Student: How does a binder cover a greasy patch with charged edges? This site on the Trk system potassium uptake protein TrkA, from Bacillota, has hydrophobic helical surfaces flanked by acidic and basic side chains.

The target is: MYIIIIGCGRLGSMLAEDLSDSGHNISIVDREAKNLATLGSGFNGLRIKGIEFDNDILIEAGIKNADYIISATPDDNINITVALIAKRIFQVPRIIARINDPKKKRVYDGLGIETINPTELSVYILKSRIEENPK

The starting minibinder is: MELEEFFEEFEEELEILRELADSSDGEAARLYRQMAEILEELAELARRYGDEDPEDREDAIDLFATTYILFKRVARRDRARSRRRRRRRR

The two are predicted to dock like this:
């Protein structure tokens, strides 16, 4: 698959390396070169320095031919804005936006944007482990 | 604060994207028109929440304002680039 990852923080960089190791074609975007530099020497994808919601940067990342885009920055507003651009302007088939604050979840659902909340997922897993092993 | 007054204020700002689309060619013009369509969809969503659910309305208005600010930053940069290109071609 051709996959675009927006944000090269811990989530984005780990996802990019893992998917690249699995043989996918990866483009990763971050506005800060130091974040892109954290990618290991085994990463064979495209590193793009630029503003995450800039259409020219997204086109440089290959959004017109992307099968998947994941917006994975720490900023929920950037993540949702990128998802809207991907959905409405470029008609990317699969889009997932990271959110950290579930407050606006109903608004995102109304826009048809698939979201993932890493904190809620972690809570779900931890609660399952605690209740599986009482004592 | 009245929802109508809020959108009247932003209607003038939304015209900036439409003018940029009108003064652009090809794909750039299409992209700016689509940005304007996204903002119109967000405004419509905010209107649907009305007064009966003020938290959802506030959240939709906040998303509209945030998305608009991000789009406006791109539009301002592109206008500056376009002006520099025209000067060099003279």
């Amino acid at each position: 698959m051709y996959i675009i990852i927006i944000g090269c923080g811990r989530l984005g960089s780990m996802l990019a390396e893992d998917l690249s190791d699995s043989g996918h074609n990866i483009s990763i975007v971050d506005r800060e070169a130091k974040n892109l530099a954290t990618l290991g020497s085994g990463f064979n994808g495209l590193r793009i320095k630029g503003i995450e919601f800039d259409n020219d940067i997204l086109i440089e990342a290959g959004i017109k031919n992307a099968d998947y885009i994941i917006s994975a920055t720490p900023d929920d507003n950037i993540n949702i804005t990128v998802a809207l651009i991907a959905k409405r302007i470029f008609q990317v088939p699969r889009i997932i936006a990271r959110i950290n604050d579930p407050k606006k979840k109903r608004v995102y659902d109304g826009l048809g944007i698939e979201t993932i909340n890493p904190t809620e997922l972690s809570v779900y897993i931890l609660k399952s482990r605690i209740e599986e092993n009482p004592k | 604060m009245e929802l109508e007054e809020f959108f009247e204020e932003f209607e003038e700002e939304l015209e900036i994207l439409r003018e940029l689309a009108d003064s652009s060619d090809g794909e750039a013009a299409r992209l700016y028109r689509q940005m304007a369509e996204i903002l119109e969809e967000l405004a419509e969503l905010a209107r649907r929440y009305g007064d009966e659910d003020p938290e959802d309305r506030e959240d939709a208005i906040d998303l509209f304002a945030t998305t608009y600010i991000l789009f406006k930053r791109v539009a301002r940069r592109d206008r500056a680039r376009s002006r520099r290109r025209r000067r060099r071609r003279r």

Tutor: It has to shield nonpolar surface from water without burying an unpaired charge. All the structures and binding changes we discuss are computed, not measured. Each step alters the baseline, meaning the best binder so far.

Student: The binder's Leu70, in helix 3, rests against the target's Phe53 and Thr81. I claim that swapping leucine 70 to methionine leaves binding about equal. True or false?

Tutor: True, the prediction is about equal. Methionine keeps both partners and also reaches the target's Asn77 and Ile78, so touching more residues need not help. The baseline keeps leucine.

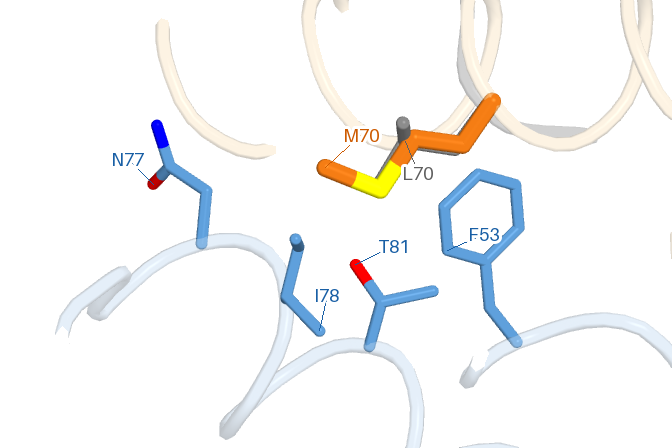
Leucine 70 to methionine, with the old side chain gray, the new one orange, and the target's Phe53, Asn77, Ile78 and Thr81 blue. The close-ups each come from a single predicted structure, whose polar contacts are dashed; a bond that most other predictions lack is treated as absent in the text.

Student: Take that same leucine. Explain briefly how leucine 70 to alanine changes binding.

Tutor: It boosts predicted binding, and Ala70 joins the baseline. Alanine retains only the Phe53 contact. Elsewhere, the binder's Leu31, Asp56 and Thr66 gain contacts with the target's Ile89, Val107 and Ile78, respectively, while its Asp62 and Val74 lose theirs with Lys104 and Phe53. A smaller side chain may let the helices settle differently.

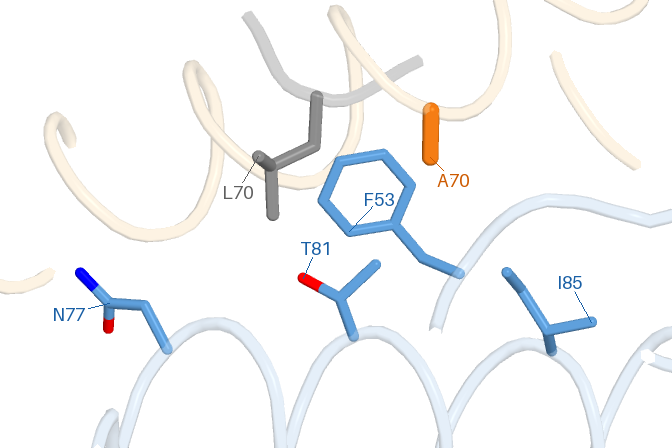
Leucine 70 to alanine, beside the target's Phe53, Asn77, Thr81 and Ile85.

Student: The binder's Arg73, in helix 3, now forms a salt bridge with the target's Asp54. Is arginine 73 to aspartate worth it?

Tutor: Probably not; binding is predicted to fall. Aspartate loses the bridge and only grazes the target's Phe53. Its negative charge probably suits Asp54 poorly, and the baseline stands.

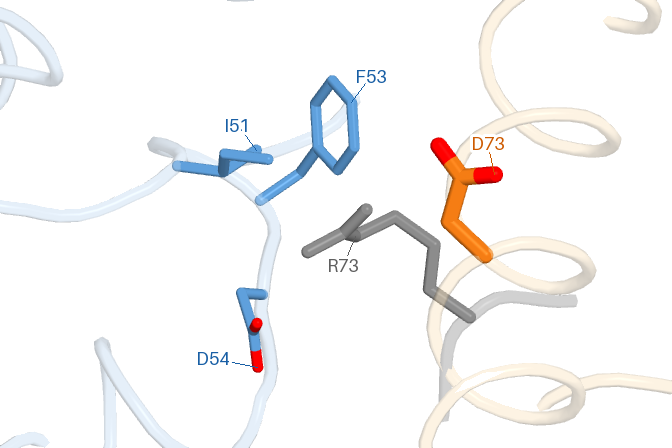
Arginine 73 to aspartate, near the target's Ile51, Phe53 and Asp54.

Student: The binder's Arg47, in helix 2, has no lasting contact with the target. My claim is that arginine 47 to lysine binds about like the baseline. True or false?

Tutor: False; the variant is predicted to bind worse, so arginine stays. Lysine makes no lasting contact either, and the contacts don't explain the drop.

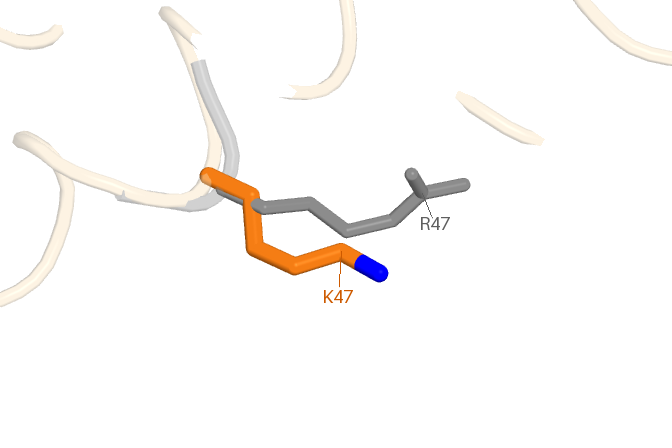
Arginine 47 to lysine, with no target residue near enough to draw.

Student: Also in helix 2, Gln34 lies against the target's Ile89. What does glutamine 34 to lysine do?

Tutor: It improves modelled binding, and Lys34 is carried forward. The partner is still Ile89. Lysine's longer carbon chain may cover it better, though the contacts alone don't show why.

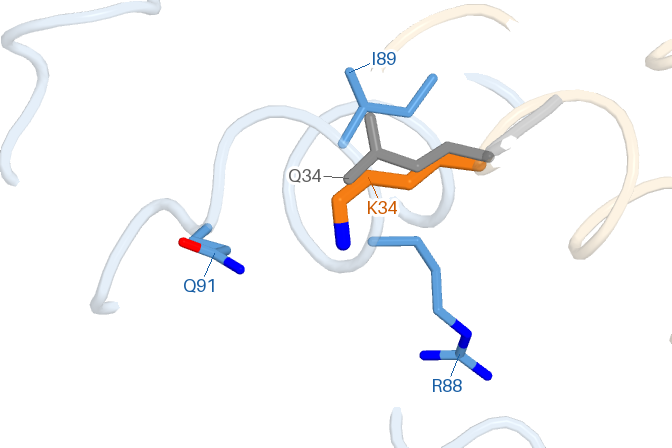
Glutamine 34 to lysine, with the target's Arg88, Ile89 and Gln91.

Student: I'm thinking about valine 74 to glutamine in helix 3, where valine now touches the target's Asn55. Worth it?

Tutor: Not for binding; little change is expected. Glutamine adds a hydrogen bond to the Asn55 backbone, and the binder's Arg81 gains a salt bridge with the target's Asp56. The cost of pulling polar groups from water may cancel the benefit. Valine stays.

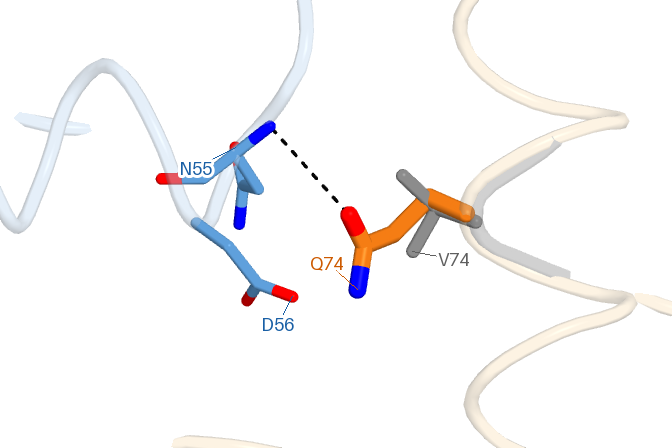
Valine 74 to glutamine, beside the target's Asn55 and Asp56.

Student: The binder's own Asp56, in helix 3, pairs with the target's Arg106 and touches Val107. Aspartate 56 to serine leaves binding about equal: true or false?

Tutor: True, as predicted. Serine hardly reaches either residue, which suggests that this salt bridge adds little overall. The baseline is unchanged.

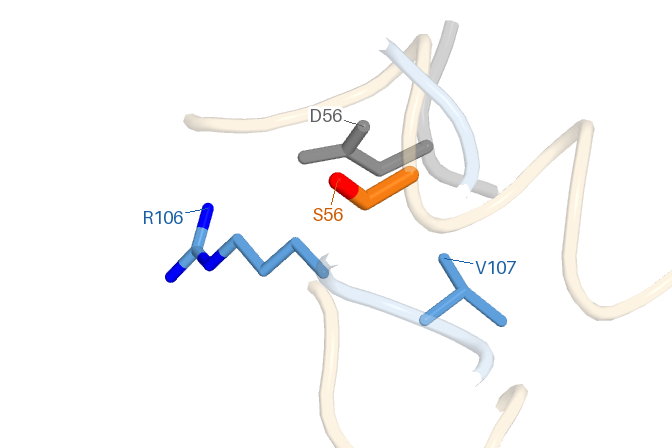
Aspartate 56 to serine, near the target's Arg106 and Val107.

Student: Back to the binder's Arg73 and its bridge to the target's Asp54. How does arginine 73 to tyrosine change binding?

Tutor: It strengthens predicted binding, so Tyr73 enters the baseline. Tyrosine lies against the target's Ile51 and Asp54. The binder's Ile38 also gains contact with the target's Leu84, while Phe71 loses the target's Ile89. An aromatic ring may cover this loop better than arginine, without the repulsion aspartate would bring.

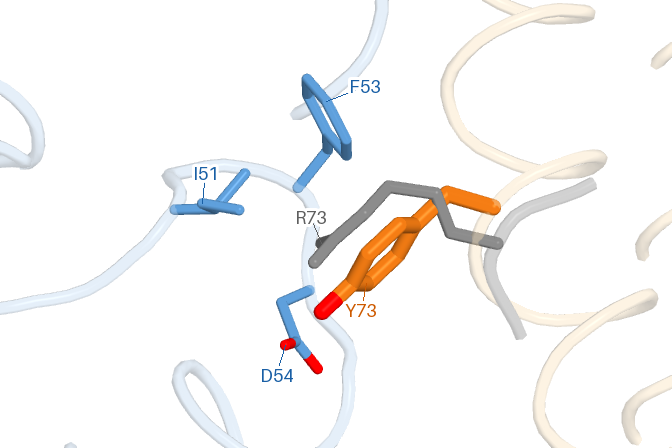
Arginine 73 to tyrosine, with the target's Ile51, Phe53 and Asp54.

Student: This step combines glutamate 41 to lysine, leucine 42 to isoleucine, alanine 60 to proline and alanine 70 to glutamate. In helix 2, Glu41 bridges to the target's Arg88 and touches Leu111, and Leu42 meets its Leu84 and Leu111. In helix 3, Ala60 grazes its Val107 and Ala70 touches Phe53. Worth it?

Tutor: Probably not; predicted binding falls steeply, and the set is dropped. No reliable bound arrangement emerges. Lysine facing arginine, proline in a helix and a charge beside phenylalanine are all plausible causes, but this step cannot separate them.

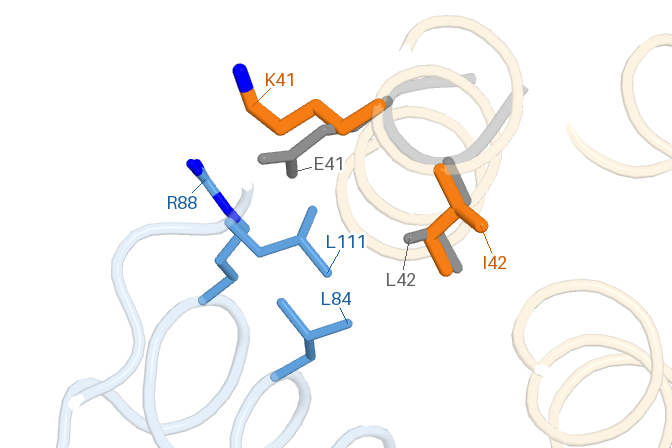
Glutamate 41 to lysine and leucine 42 to isoleucine, with the target's Leu84, Arg88 and Leu111.

Student: The binder's Lys34 rests on the target's Ile89. I claim lysine 34 to asparagine binds about equally. True or false?

Tutor: False; computed binding is worse, and lysine stays. Asparagine still touches Ile89, and a backbone hydrogen bond appears between the binder's Asp62 and the target's Asn77. Reach or positive charge may matter, since lysine beats both shorter, neutral amides.

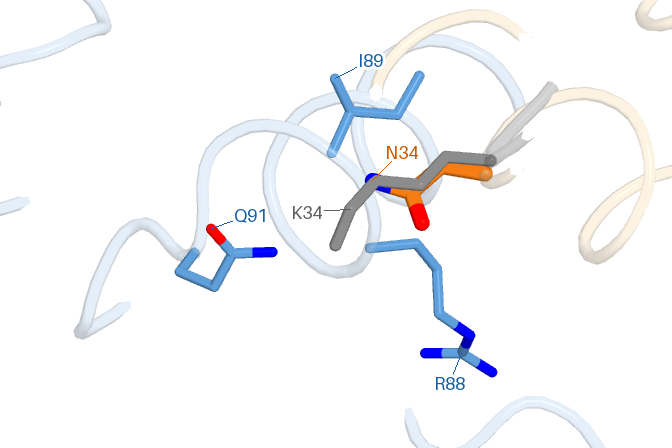
Lysine 34 to asparagine, beside the target's Arg88, Ile89 and Gln91.

Student: In helix 2, Ile38 nestles among the target's Leu84, Arg88 and Ile89. Explain the effect of isoleucine 38 to tryptophan.

Tutor: It severely erodes predicted binding, leaving no trustworthy placement of the binder. The large ring probably cannot fit the space isoleucine fills. Ile38 stays.

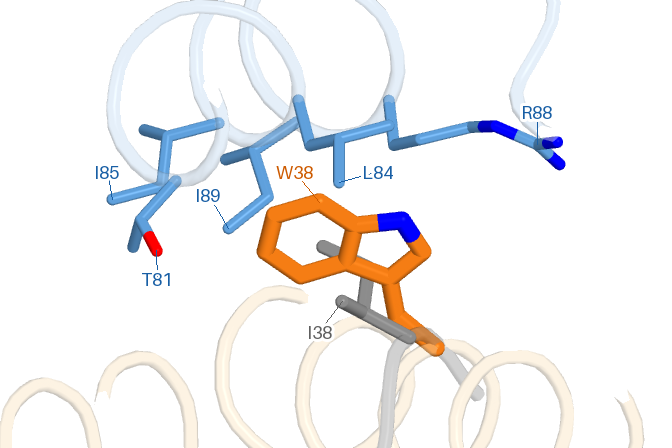
Isoleucine 38 to tryptophan, among the target's Thr81, Leu84, Ile85, Arg88 and Ile89.

Student: In helix 3, Leu63 contacts the target's Asn77, Ile80 and Tyr108. Is leucine 63 to asparagine worth making?

Tutor: Probably not; a large loss of binding is predicted, with no dependable model of the complex. Asparagine is close to leucine in size but polar, so this spot seems to need hydrophobic packing. Leucine is kept.

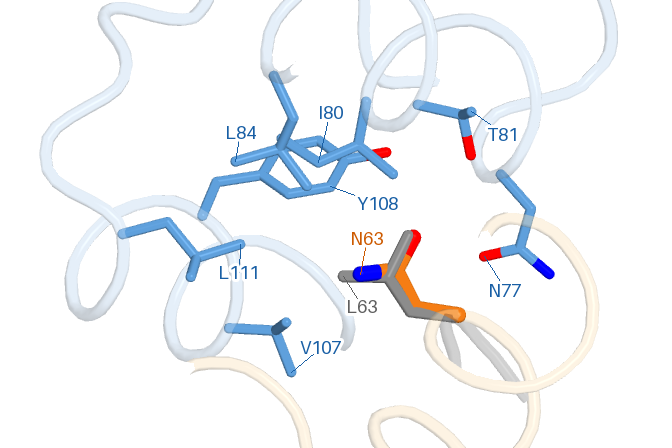
Leucine 63 to asparagine, amid target residues including Asn77, Ile80 and Tyr108.

Student: Now take leucine 45 to serine, tyrosine 49 to leucine, alanine 60 to proline and tyrosine 73 to arginine together. Leu45, in helix 2, touches the target's Val107 and Leu111. Tyr49, in a binder loop, also meets Val107, which Ala60 grazes, and Tyr73 covers the target's Ile51 and Asp54. About equal binding: true or false?

Tutor: False; predicted binding is worse, and the baseline holds. Ser45 has no stable partner and Arg73 only brushes Ile51. Leu49 meets the target's Arg106 and Val107, Pro60 meets Val107, and other contacts shift. Undoing the favorable tyrosine probably contributes, but no swap here can take the whole blame.

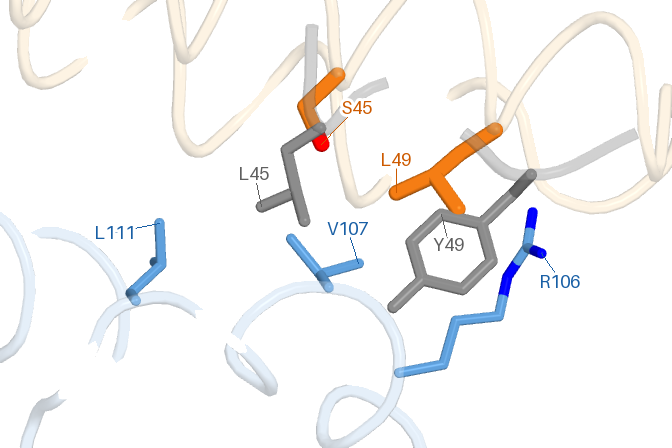
Tyrosine 49 to leucine and leucine 45 to serine, near the target's Arg106, Val107 and Leu111.

Student: Return to the binder's Leu63, against the target's Asn77, Ile80 and Tyr108. How does leucine 63 to tryptophan change things?

Tutor: It sharply weakens modelled binding and is dropped. Tryptophan trades those partners for the target's Val107, and the binder's Ile38, Glu41 and Leu45 each lose some packing. Together with the asparagine result, this suggests that both size and hydrophobicity matter here.

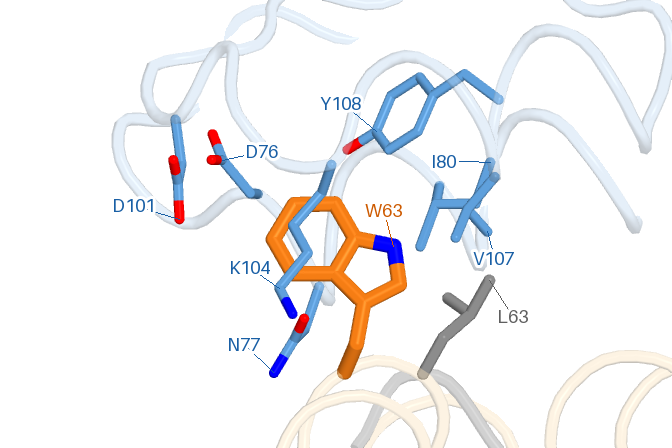
Leucine 63 to tryptophan, with target residues including Asn77, Ile80, Val107 and Tyr108.

Student: What about leucine 42 to threonine, where the binder's leucine leans on the target's Leu84 and Leu111? Worth it?

Tutor: Not for binding; no real change is expected, so leucine remains. Threonine just skims Leu84, while the binder's Met35 picks up the target's Asn55. That may compensate, or position 42 may simply be tolerant.

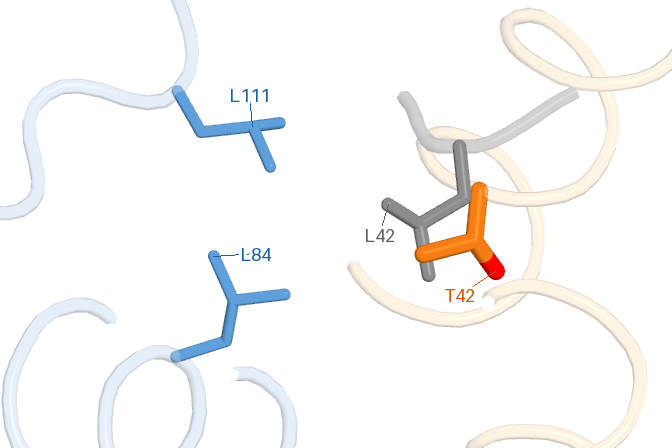
Leucine 42 to threonine, beside the target's Leu84 and Leu111.

Student: This step joins glutamate 2 to threonine, arginine 30 to glutamate, aspartate 59 to leucine and arginine 77 to lysine. Glu2, in a loop, and Arg30, in helix 2, have no regular target partner. In helix 3, Asp59 touches the target's Lys104, and Arg77 bridges to its Asp54 and Asp56. I claim about equal binding. True or false?

Tutor: False; the variant is predicted to bind better, and all four swaps enter the baseline. Leu59 lies along the target's Lys103, Lys104 and Val107, with a backbone hydrogen bond to Tyr108. Lys77 keeps both bridges, Thr2 and Glu30 remain without partners, and the binder's Leu45 loses Val107. Leucine's wider packing is a plausible cause, but no variant isolates it.

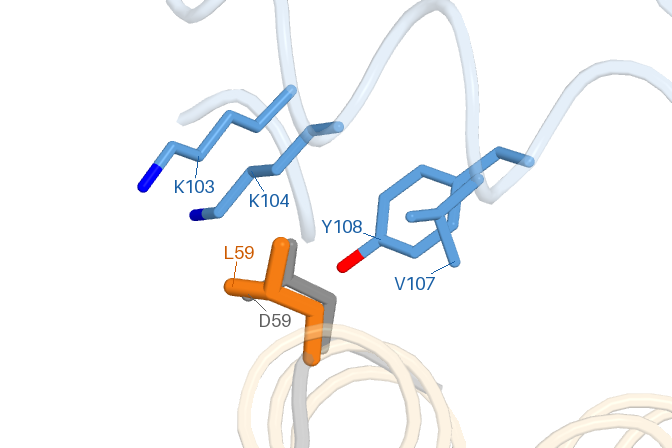
Aspartate 59 to leucine, with the target's Lys103, Lys104, Val107 and Tyr108.

Student: Explain the combined effect of leucine 42 to valine, leucine 45 to isoleucine, leucine 63 to asparagine and phenylalanine 71 to methionine. Leu42 touches the target's Leu84 and Leu111, and Leu45 its Tyr108 and Leu111. Leu63 meets its Asn77, Ile80 and Tyr108, and Phe71, in helix 3, its Ile85.

Tutor: They greatly erode predicted binding, and none is kept. Asn63 holds only Asn77, and Val42 scarcely reaches Leu84. Ile45 meets the target's Val107, Gly110 and Leu111, while Met71 keeps Ile85. The binder's Asp62 gains polar contacts, but Leu59 loses its hydrogen bond. Asn63 is the likeliest cause, since it is so damaging alone.

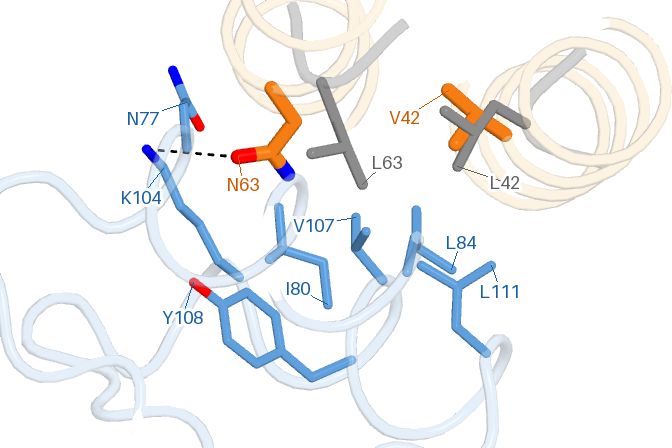
Leucine 63 to asparagine and leucine 42 to valine, with target residues including Asn77, Ile80, Leu84 and Tyr108.

Student: Consider glutamate 27 to tyrosine, leucine 45 to isoleucine, aspartate 56 to arginine and alanine 60 to leucine. Glu27, in helix 2, grazes the target's Lys64, and Leu45 touches its Tyr108 and Leu111. The binder's Asp56 pairs with the target's Arg106 and touches Val107, while Ala60 brushes Val107 and Tyr108. Worth it?

Tutor: Probably not; binding is predicted to fall a long way, so the baseline stands. Tyr27 makes only glancing contacts, Ile45 keeps just Leu111, Arg56 keeps just Val107, and Leu60 presses on Val107 and Tyr108. The binder's Glu41 and Tyr49 lose packing. Repulsion from Arg106 or crowding at position 60 could contribute, but their effects cannot be separated.

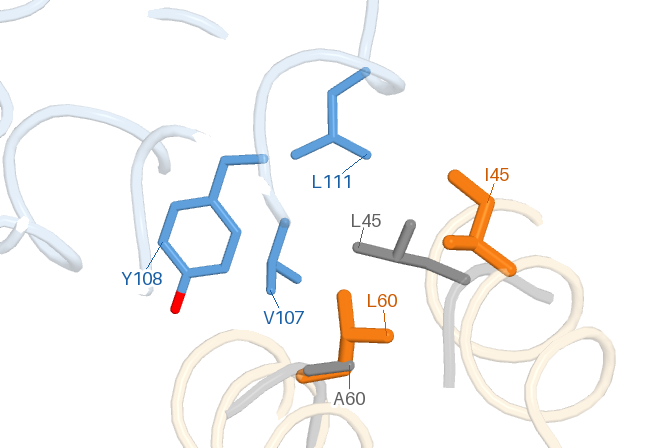
Leucine 45 to isoleucine and alanine 60 to leucine, near the target's Val107, Tyr108 and Leu111.

Student: Which design comes out best overall?

Tutor: The one carrying Thr2, Glu30, Lys34, Leu59, Ala70, Tyr73 and Lys77. It is predicted to bind far better than the start, with a confidently modelled interface.

Its sequence is: MTLEEFFEEFEEELEILRELADSSDGEAAELYRKMAEILEELAELARRYGDEDPEDRELAIDLFATTYIAFKYVARKDRARSRRRRRRRR

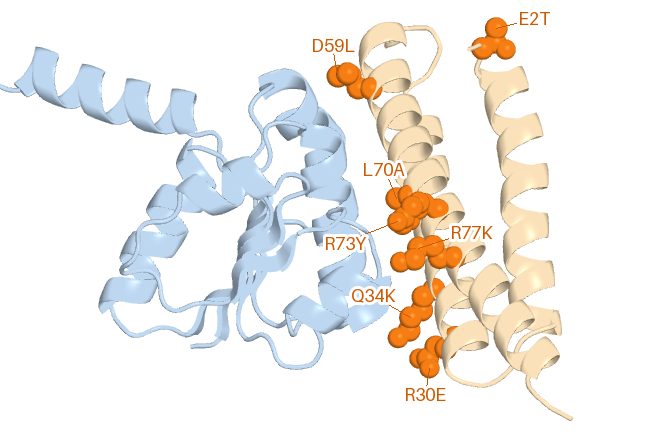
The whole final complex, with the target pale blue, the binder pale orange, and side chains that differ from the start as orange spheres.

Student: So what does this target want from a binder?

Tutor: The predictions favor medium-sized hydrophobic side chains at the center of helices 2 and 3: Ile38 against the target's Leu84 and Ile89, and Leu63 against its Ile80 and Tyr108. The binder's Leu45, Leu59 and Phe71 extend that surface, though none is tested alone. Single swaps favor small Ala70 by the target's Phe53, aromatic Tyr73 over its Ile51 and Asp54, and long Lys34 at its Ile89, where the final model adds a hydrogen bond to the target's backbone.

Around the edges, the binder's Glu41 pairs with the target's Arg88, and its Lys77 and Arg81 with the target's acidic patch. Binder positions 42, 56 and 74 tolerate the polar swaps tried singly. The predictions argue most strongly against tryptophan at 38 or 63 and asparagine at 63, and also against aspartate at 73, asparagine at 34 and, for unclear reasons, lysine at 47.